Mutations in a nanobody directed at a LytTR family DNA-binding domain

The nanobody covers a surface of loops, strand residues and short helical stretches on its target, a LytTR family DNA-binding domain-containing protein from Spirosomataceae. All structures and binding outcomes here are computed rather than measured.

Target sequence: MKITNNDPEESSLCRSISVHCVNSTISLSPPDITCMEGEGNYTYIYTYSGKKYLVPKTIKNLHTHLNNDDDFIRVHKSYLINTNHIVDYTDVDRTIKMAGGKEVYISRRKSKEINRKLSNVL

Starting nanobody: QVQLQESGGGLVQAGGSLRLSCAASGSTSNINRMDWDRQAPGKQRELVATIIGSGSTPYADSVKGRFTISRDNAKNTVYLQMNSLKPEDTAVYYCNAHVRRGRGSLGEYWGQGTQVTVSS

Predicted starting complex, target first:
């Protein structure tokens, strides 16, 4: 099914993930998430506004809760990025700058594959 | 080679509304995303609202529910509808385009900015 006036994202704004922080549960909408960074048994979730949340879940678990959204690409064992929020990137760089200020690194071993994926979606 | 021209700024009372426009010209077919940023005197520039090629529109927490970003692709223009304005919304508002520059590369273009002043 196709929607020609491009208004479907507003109808999906109620879709969010609930994450348990140390003292609270936070509701995050996928468009607001810029990237995730693994930290031991925890993950930092970075948002569009520049805030970060530390949650006791793995990146794989969080990506599953996002229904494995293809906008999110694992670029490193420690980084999952939302490709909609890349603000600076070239295919020769191993560093991607995200909206909100976070810089992440592309895996050296998989950089060709990851650069090809990013080239296809950017 | 993208040029951006903002318009629609001005002075408005608290509780009022303004609509900003950002008209894009040049090689606009490669625009990947359009942002509105703002910078108040003595503060860092901050993202306010974004419209992404997929149609997704994230907002800063401080403006959610009050500001709406939209676009008219036929006019290559992005709008920021600002309702329920508060004095803390006073800033220079900048339009920013992120443009694909070939394989795997993004570039960035900025407008000159438009002043929004919200009086109490």
């Amino acid at each position: 099914m196709k929607i020609t006036n491009n208004d479907p994202e507003e109808s999906s704004l109620c879709r969010s993930i609930s994450v348990h922080c140390v003292n609270s549960t936070i509701s995050l909408s996928p468009p607001d998430i810029t990237c995730m960074e693994g930290e031991g048994n925890y993950t930092y979730i970075y948002t569009y506004s520049g805030k970060k949340y530390l949650v006791p879940k793995t990146i794989k678990n969080l990506h599953t809760h996002l229904n494995n959204d293809d906008d999110f690409i694992r670029v490193h064992k420690s980084y999952l990025i939302n490709t909609n929020h890349i603000v600076d990137y070239t295919d020769v760089d191993r560093t991607i700058k995200m909206a909100g200020g976070k810089e992440v690194y592309i895996s050296r071993r998989k950089s060709k594959e990851i650069n090809r994926k990013l080239s296809n979606v950017l | 080679q993208v040029q951006l021209q903002e318009s629609g700024g001005g002075l408005v009372q608290a509780g009022g509304s303004l609509r900003l426009s950002c008209a894009a010209s040049g090689s606009t077919s490669n625009i990947n995303r359009m942002d509105w940023d703002r910078q108040a005197p003595g503060k860092q520039r901050e993202l306010v609202a974004t419209i992404i090629g997929s149609g997704s529109t994230p907002y800063a927490d401080s403006v959610k529910g009050r500001f709406t970003i939209s676009r008219d692709n036929a006019k290559n223009t992005v709008y920021l509808q600002m309702n329920s304005l508060k004095p803390e919304d006073t800033a220079v508002y900048y339009c920013n385009a992120h443009v694909r520059r070939g394989r795997g590369s993004l570039g960035e273009y900025w407008g000159q900015g438009t002043q929004v002043t919200v009086s109490s």

Numbering is sequential along each chain, not by an antibody scheme. Each step mutates the parent, the best design so far. Residues belong to the nanobody unless marked as the target's.

Step 1. S54N changes a CDR2 serine that grazes target N84, and G104L a CDR3 glycine lying loosely by target Y89, T90, D91 and S119. Predicted binding goes up. N54 remains peripheral, while L104 packs against target Y89, D91, N115 and S119; P58 loses its contact with target H85. Leucine plausibly fills space that glycine leaves empty, although the mutations are not tested separately. Both are carried forward.

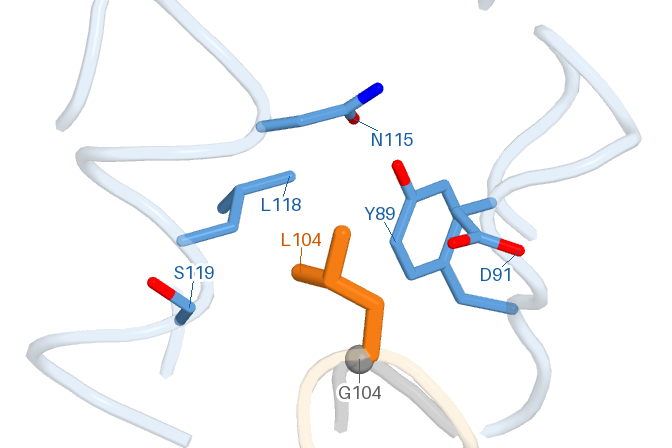
G104L beside target Y89, D91, N115 and S119, with the old side chain gray, the new one orange and target residues blue. Throughout, dashed lines are the polar contacts of just the one model drawn; the discussion ignores those that don't recur across predictions.

Step 2. N54W replaces the asparagine skirting target K2, D71 and N84, and R103N the CDR3 arginine resting on target S119. Calculations indicate that the pair strongly disfavors complex formation. No reliable binding geometry emerges, so tryptophan's bulk and the loss of arginine's reach are both possible causes. The parent stays.

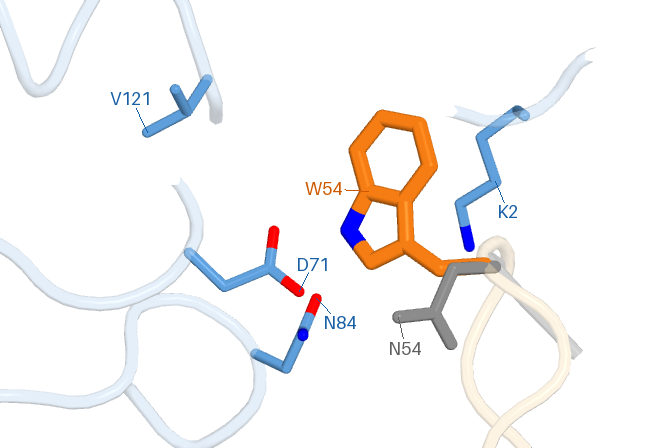
N54W overlaid on the parent's pose, near target K2, D71 and N84.

Step 3. N54Q lengthens the same asparagine, and S105F replaces a CDR3 serine that brushes target Y89 and T90. The variant is predicted to be strongly destabilizing for binding and is dropped. Its placement is uncertain, and the slight original contacts do not explain the loss.

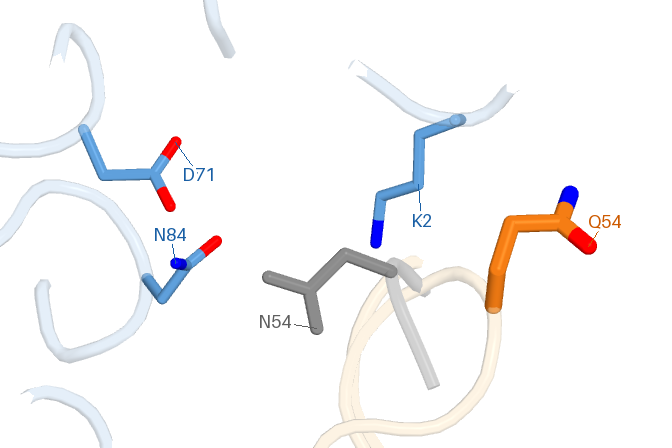
N54Q overlaid on the parent's pose, near target K2, D71 and N84.

Step 4. R33N replaces a CDR1 arginine that hydrogen-bonds to target H85 and the backbone of target N84; P58Y replaces a CDR2 proline lying against target Y48. The computed verdict is a large loss, and the parent stays. The model cannot dock the variant with confidence. Asparagine may be too short for arginine's bonds, and tyrosine too large for proline's place.

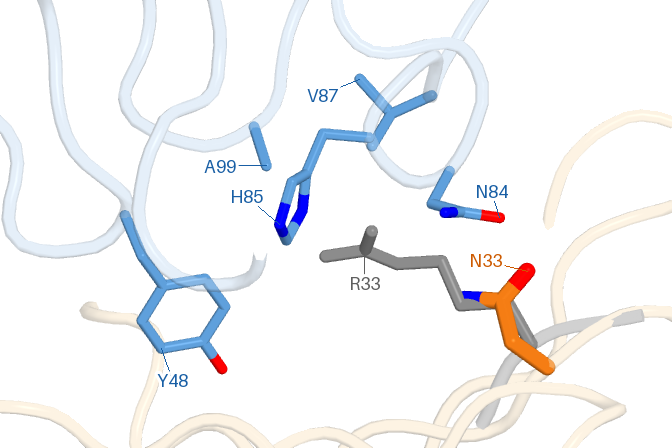
R33N overlaid on the parent's pose, near target Y48, N84 and H85.

Step 5. G55D adds an acid in CDR2, where glycine just reaches target K2. The change hurts predicted binding and is not kept. The nanobody shifts, leaving D55 loosely near target I3 and N5. The D61 backbone bond to target S49 is lost, as is L104's contact with target Y89. Glycine's small size or flexibility may help preserve the fit.

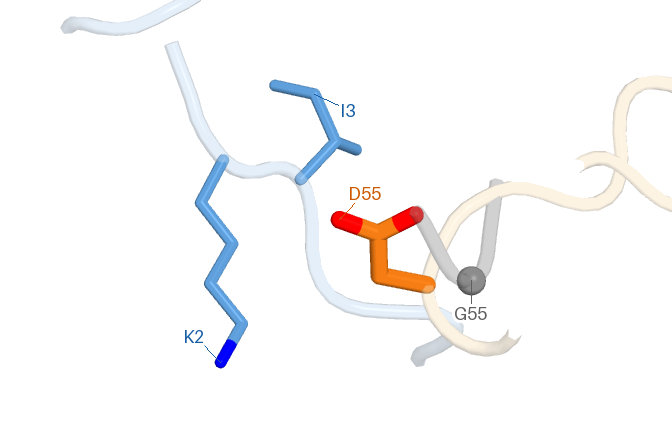
G55D beside target K2 and I3.

Step 6. P58W alone replaces the proline against target Y48. It greatly weakens predicted binding, and the parent stays. No dependable pose is found. As with tyrosine in step 4, a large aromatic ring may crowd this site, or the loop may need proline's rigidity.

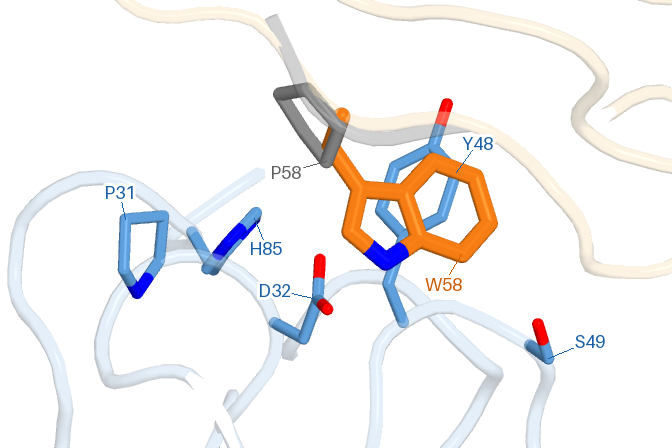
P58W overlaid on the parent's pose, near target P31, Y48 and H85.

Step 7. N32R replaces a CDR1 asparagine with no persistent target contact. Predicted binding rises sharply. R32 hydrogen-bonds to the backbone of target I86 and lies against target L122, while L106 gains contact with target D88. Arginine's length probably brings a hydrogen-bond donor within reach of the backbone. N32R is carried forward.

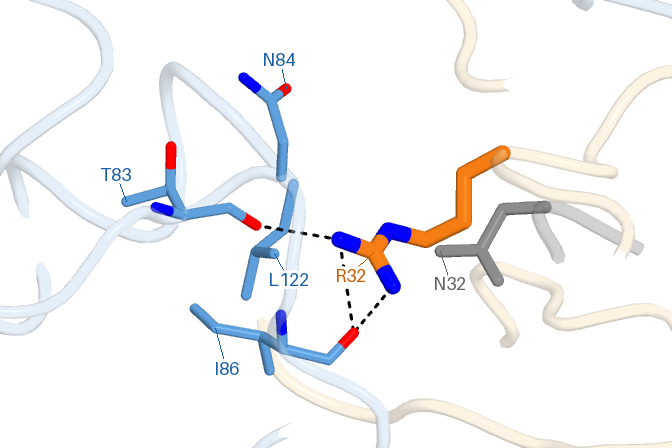
N32R beside target T83, N84, I86 and L122.

Step 8. M34I in CDR1 and G53R in CDR2 alter residues that make no lasting contact with the target. Calculations indicate that the pair favors complex formation. Neither new side chain engages the target steadily, so contacts do not explain the gain. Both mutations join the parent.

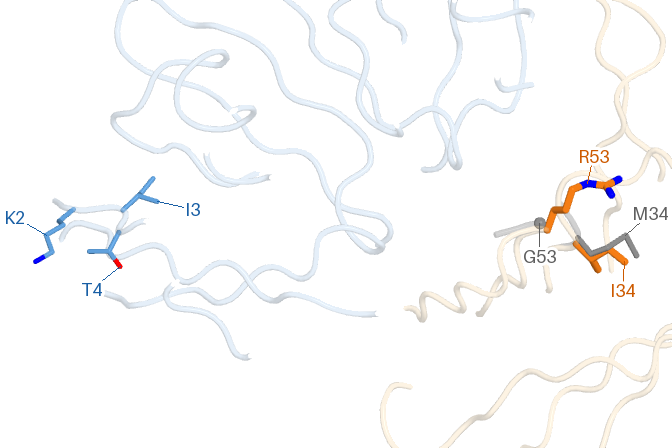
G53R and M34I, with target K2, I3 and T4.

Step 9. Y59V replaces a CDR2 tyrosine grazing target Y48 and S49, and L104W the leucine now seated against target Y89, N115, L118 and S119. The variant is computed to be strongly destabilizing for binding and is dropped. V59 stays marginal. W104 forms a backbone bond with target D91 and meets target D91, N115, R116 and S119, but leaves target Y89 and L118; R103 loses target S119. Tryptophan may fit the hydrophobic site poorly, though Y59V could contribute.

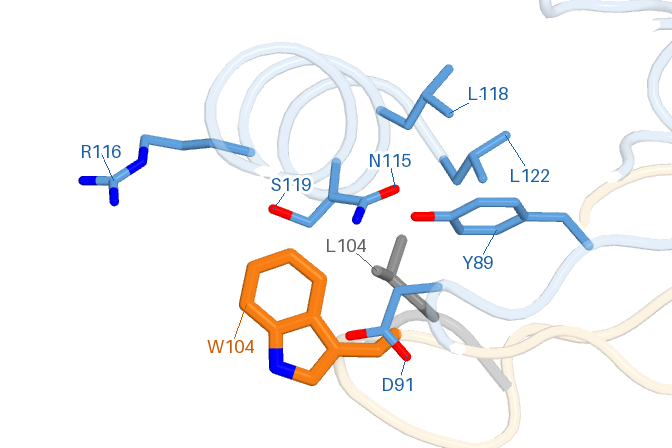
L104W among target Y89, D91, N115, R116, L118 and S119.

Step 10. R33L replaces the arginine bonded to target N84 and H85, and R103D the one resting on target S119. The predicted result is a loss, and the parent stays. L33 only skims target N84 and I86, while D103 and R100 each gain a hydrogen bond to target S119. These apparently fail to offset the R33 bonds, which leucine's side chain cannot make.

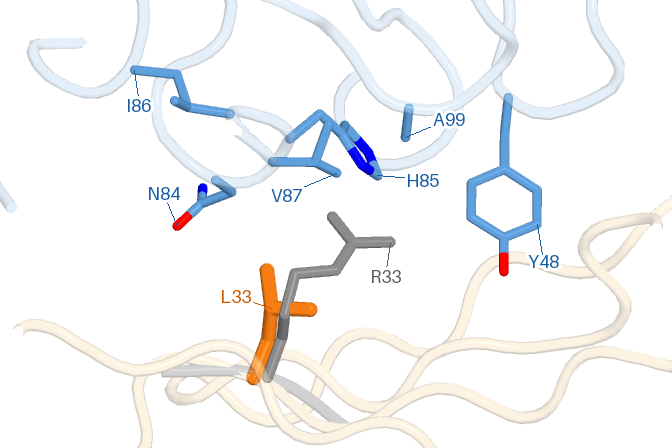
R33L near target N84, H85 and I86.

Step 11. I52L alters a CDR2 residue touching target N84, and R101E a CDR3 residue with no stable contact. The change is about neutral for predicted binding, so the parent stays. L52 additionally reaches target P31 and H85, and E101 remains unengaged. R53 bonds to the backbone of target V121, and N54 to target D71. The extra contacts bring no evident net benefit.

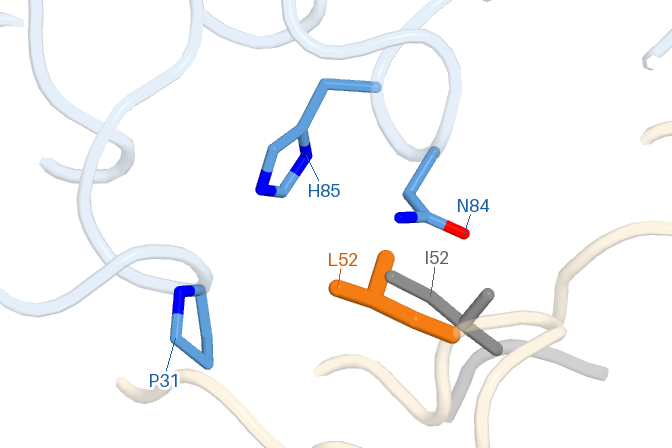
I52L beside target P31, N84 and H85.

Step 12. R33F removes the arginine bonded to target N84 and H85, and R103L the one against target S119. The pair greatly weakens predicted binding and is dropped. The complex cannot be modelled reliably. Phenylalanine offers no equivalent hydrogen-bond donor, a plausible cause, although R103L may share responsibility.

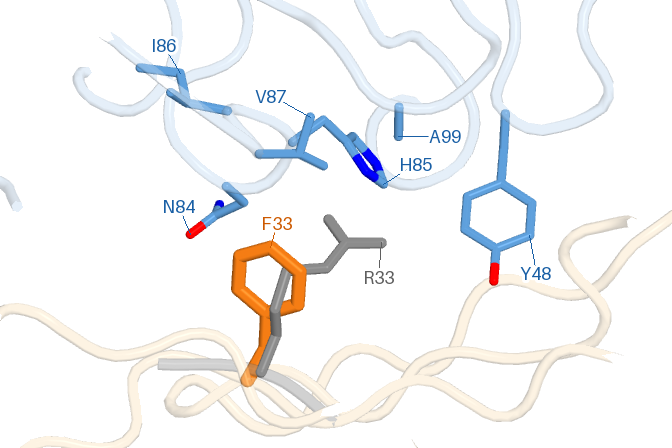
R33F overlaid on the parent's pose, near target N84, H85 and I86.

Step 13. I52M and S56R change CDR2 residues touching target N84 and P31, respectively. Predicted binding goes down, and the parent stays. M52 meets target P31, N84 and H85, and R56 remains on target P31. R53 and H98 gain bonds to the backbone of target V121 and V87, respectively, and N54 settles against target N84. However, R32 loses its bond to target I86 and L106 its contact with target D88, which may outweigh the additions.

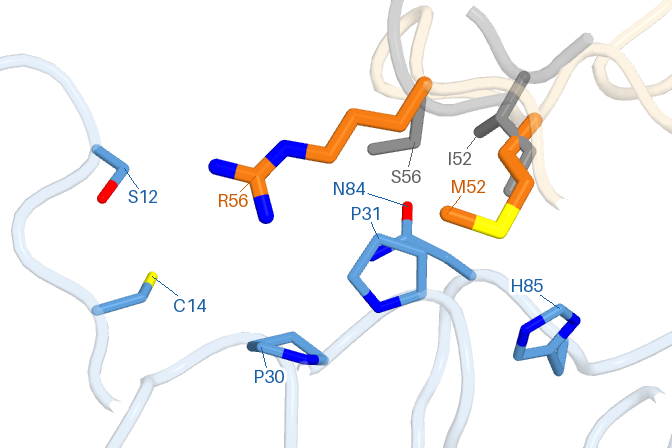
I52M and S56R near target P31, N84 and H85.

Step 14. R100I replaces a CDR3 arginine that lies against target L122 and bonds to the backbone of target S119 and L122. L104A shortens the leucine against target Y89, N115, L118 and S119. Calculations indicate that the pair disfavors complex formation, and it is dropped. I100 still touches target L122 but makes neither bond, and A104 merely brushes target Y89. Lost hydrogen bonds and lost packing could each matter.

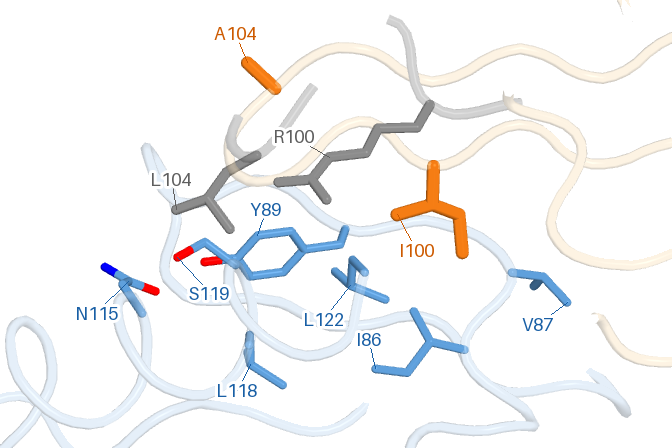
L104A and R100I near target Y89, N115, L118, S119 and L122.

Step 15. R32L alone replaces the arginine bonded to the backbone of target I86. It is predicted to destabilize binding and is not kept. L32 only grazes target L122, and D61 loses a hydrogen bond to target S49. Together with step 7, this suggests that the position needs both reach and a donor.

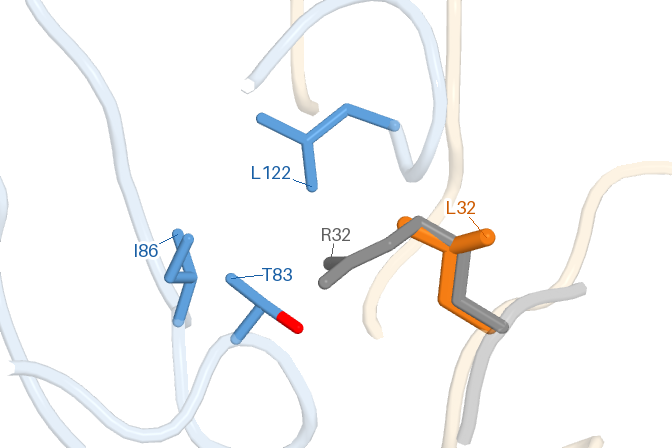
R32L near target T83, I86 and L122.

Step 16. I52L, at the residue touching target N84, is paired with H98N, at a CDR3 histidine against target V87. The computed verdict is a loss, and the parent stays. L52 again reaches target P31 and H85, and N98 bonds to the backbone of target I86 and V87. R33, L47 and D61 gain packing against target H85, G100 and S49, respectively, but hydrogen bonds from T50 to target Y48 and from D61 to target S49 disappear. Since I52L is part of a neutral pair in step 11, H98N is the likelier cause.

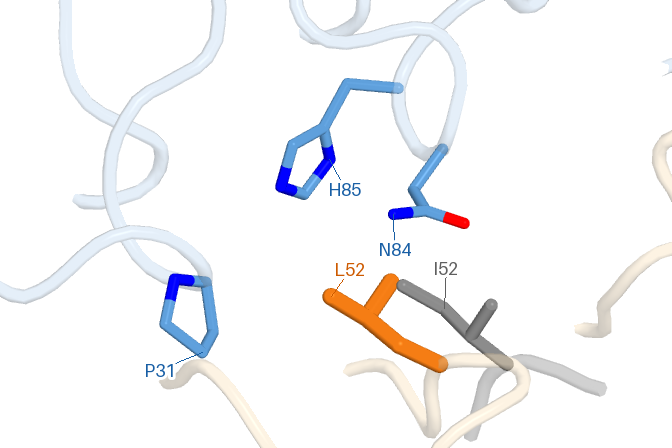
I52L beside target P31, N84 and H85.

Step 17. R33G removes the side chain bonded to target N84 and H85, and L104T alters the one against target Y89, N115, L118 and S119. The change severely hurts predicted binding and is dropped. No trustworthy pose results, probably because two anchors are weakened at once.

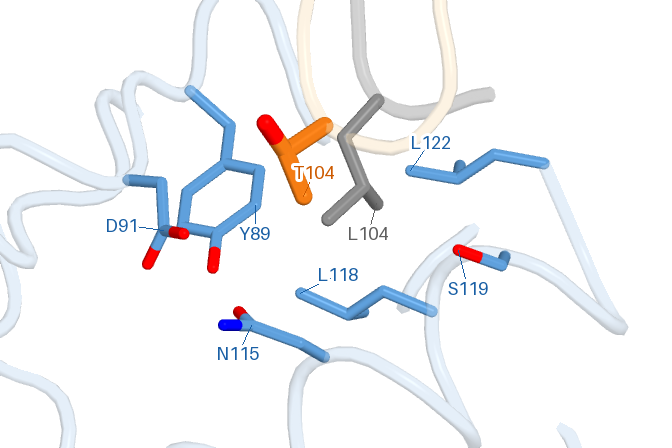
L104T overlaid on the parent's pose, near target Y89, N115, L118 and S119.

The best design is that of step 8, carrying N32R, M34I, G53R, S54N and G104L. Its interface is modelled with confidence, and its predicted binding is far better than that of the starting nanobody.

Final sequence: QVQLQESGGGLVQAGGSLRLSCAASGSTSNIRRIDWDRQAPGKQRELVATIIRNGSTPYADSVKGRFTISRDNAKNTVYLQMNSLKPEDTAVYYCNAHVRRGRLSLGEYWGQGTQVTVSS

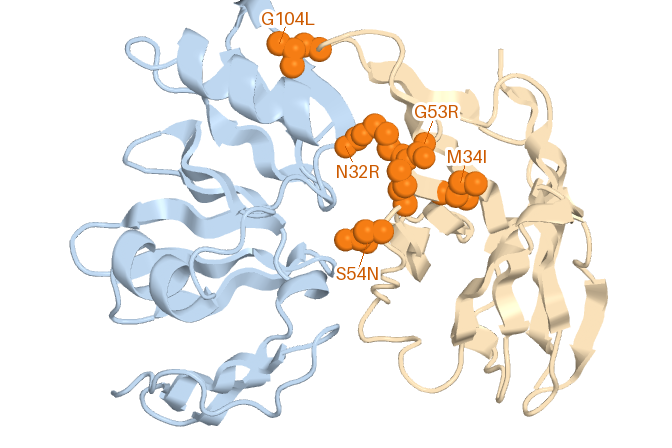
The final complex, with the target pale blue, the nanobody pale orange and side chains that differ from the start as orange spheres.

For this target, the predictions favor long hydrogen-bond donors facing the N84–I86 loop. Arginine at nanobody position 32 has the clearest support. Every variant lacking R33 also fares worse, though each carries a second mutation. In CDR3, they favor a medium-sized hydrophobic side chain, L104, against target Y89, N115, L118 and S119, with R100 bonding to the target backbone nearby and H98 against target V87. On the other side, L47, A49, T50 and P58 hold target Y48, D61 engages target S49 and K51, and K64 forms a salt bridge with target D32.

The predictions argue against large aromatics at position 58, aspartate at 55, and leucine at 32. With less certainty, they also disfavor replacing L104 with a smaller or much larger residue. New contacts that displace these existing ones bring no predicted gain.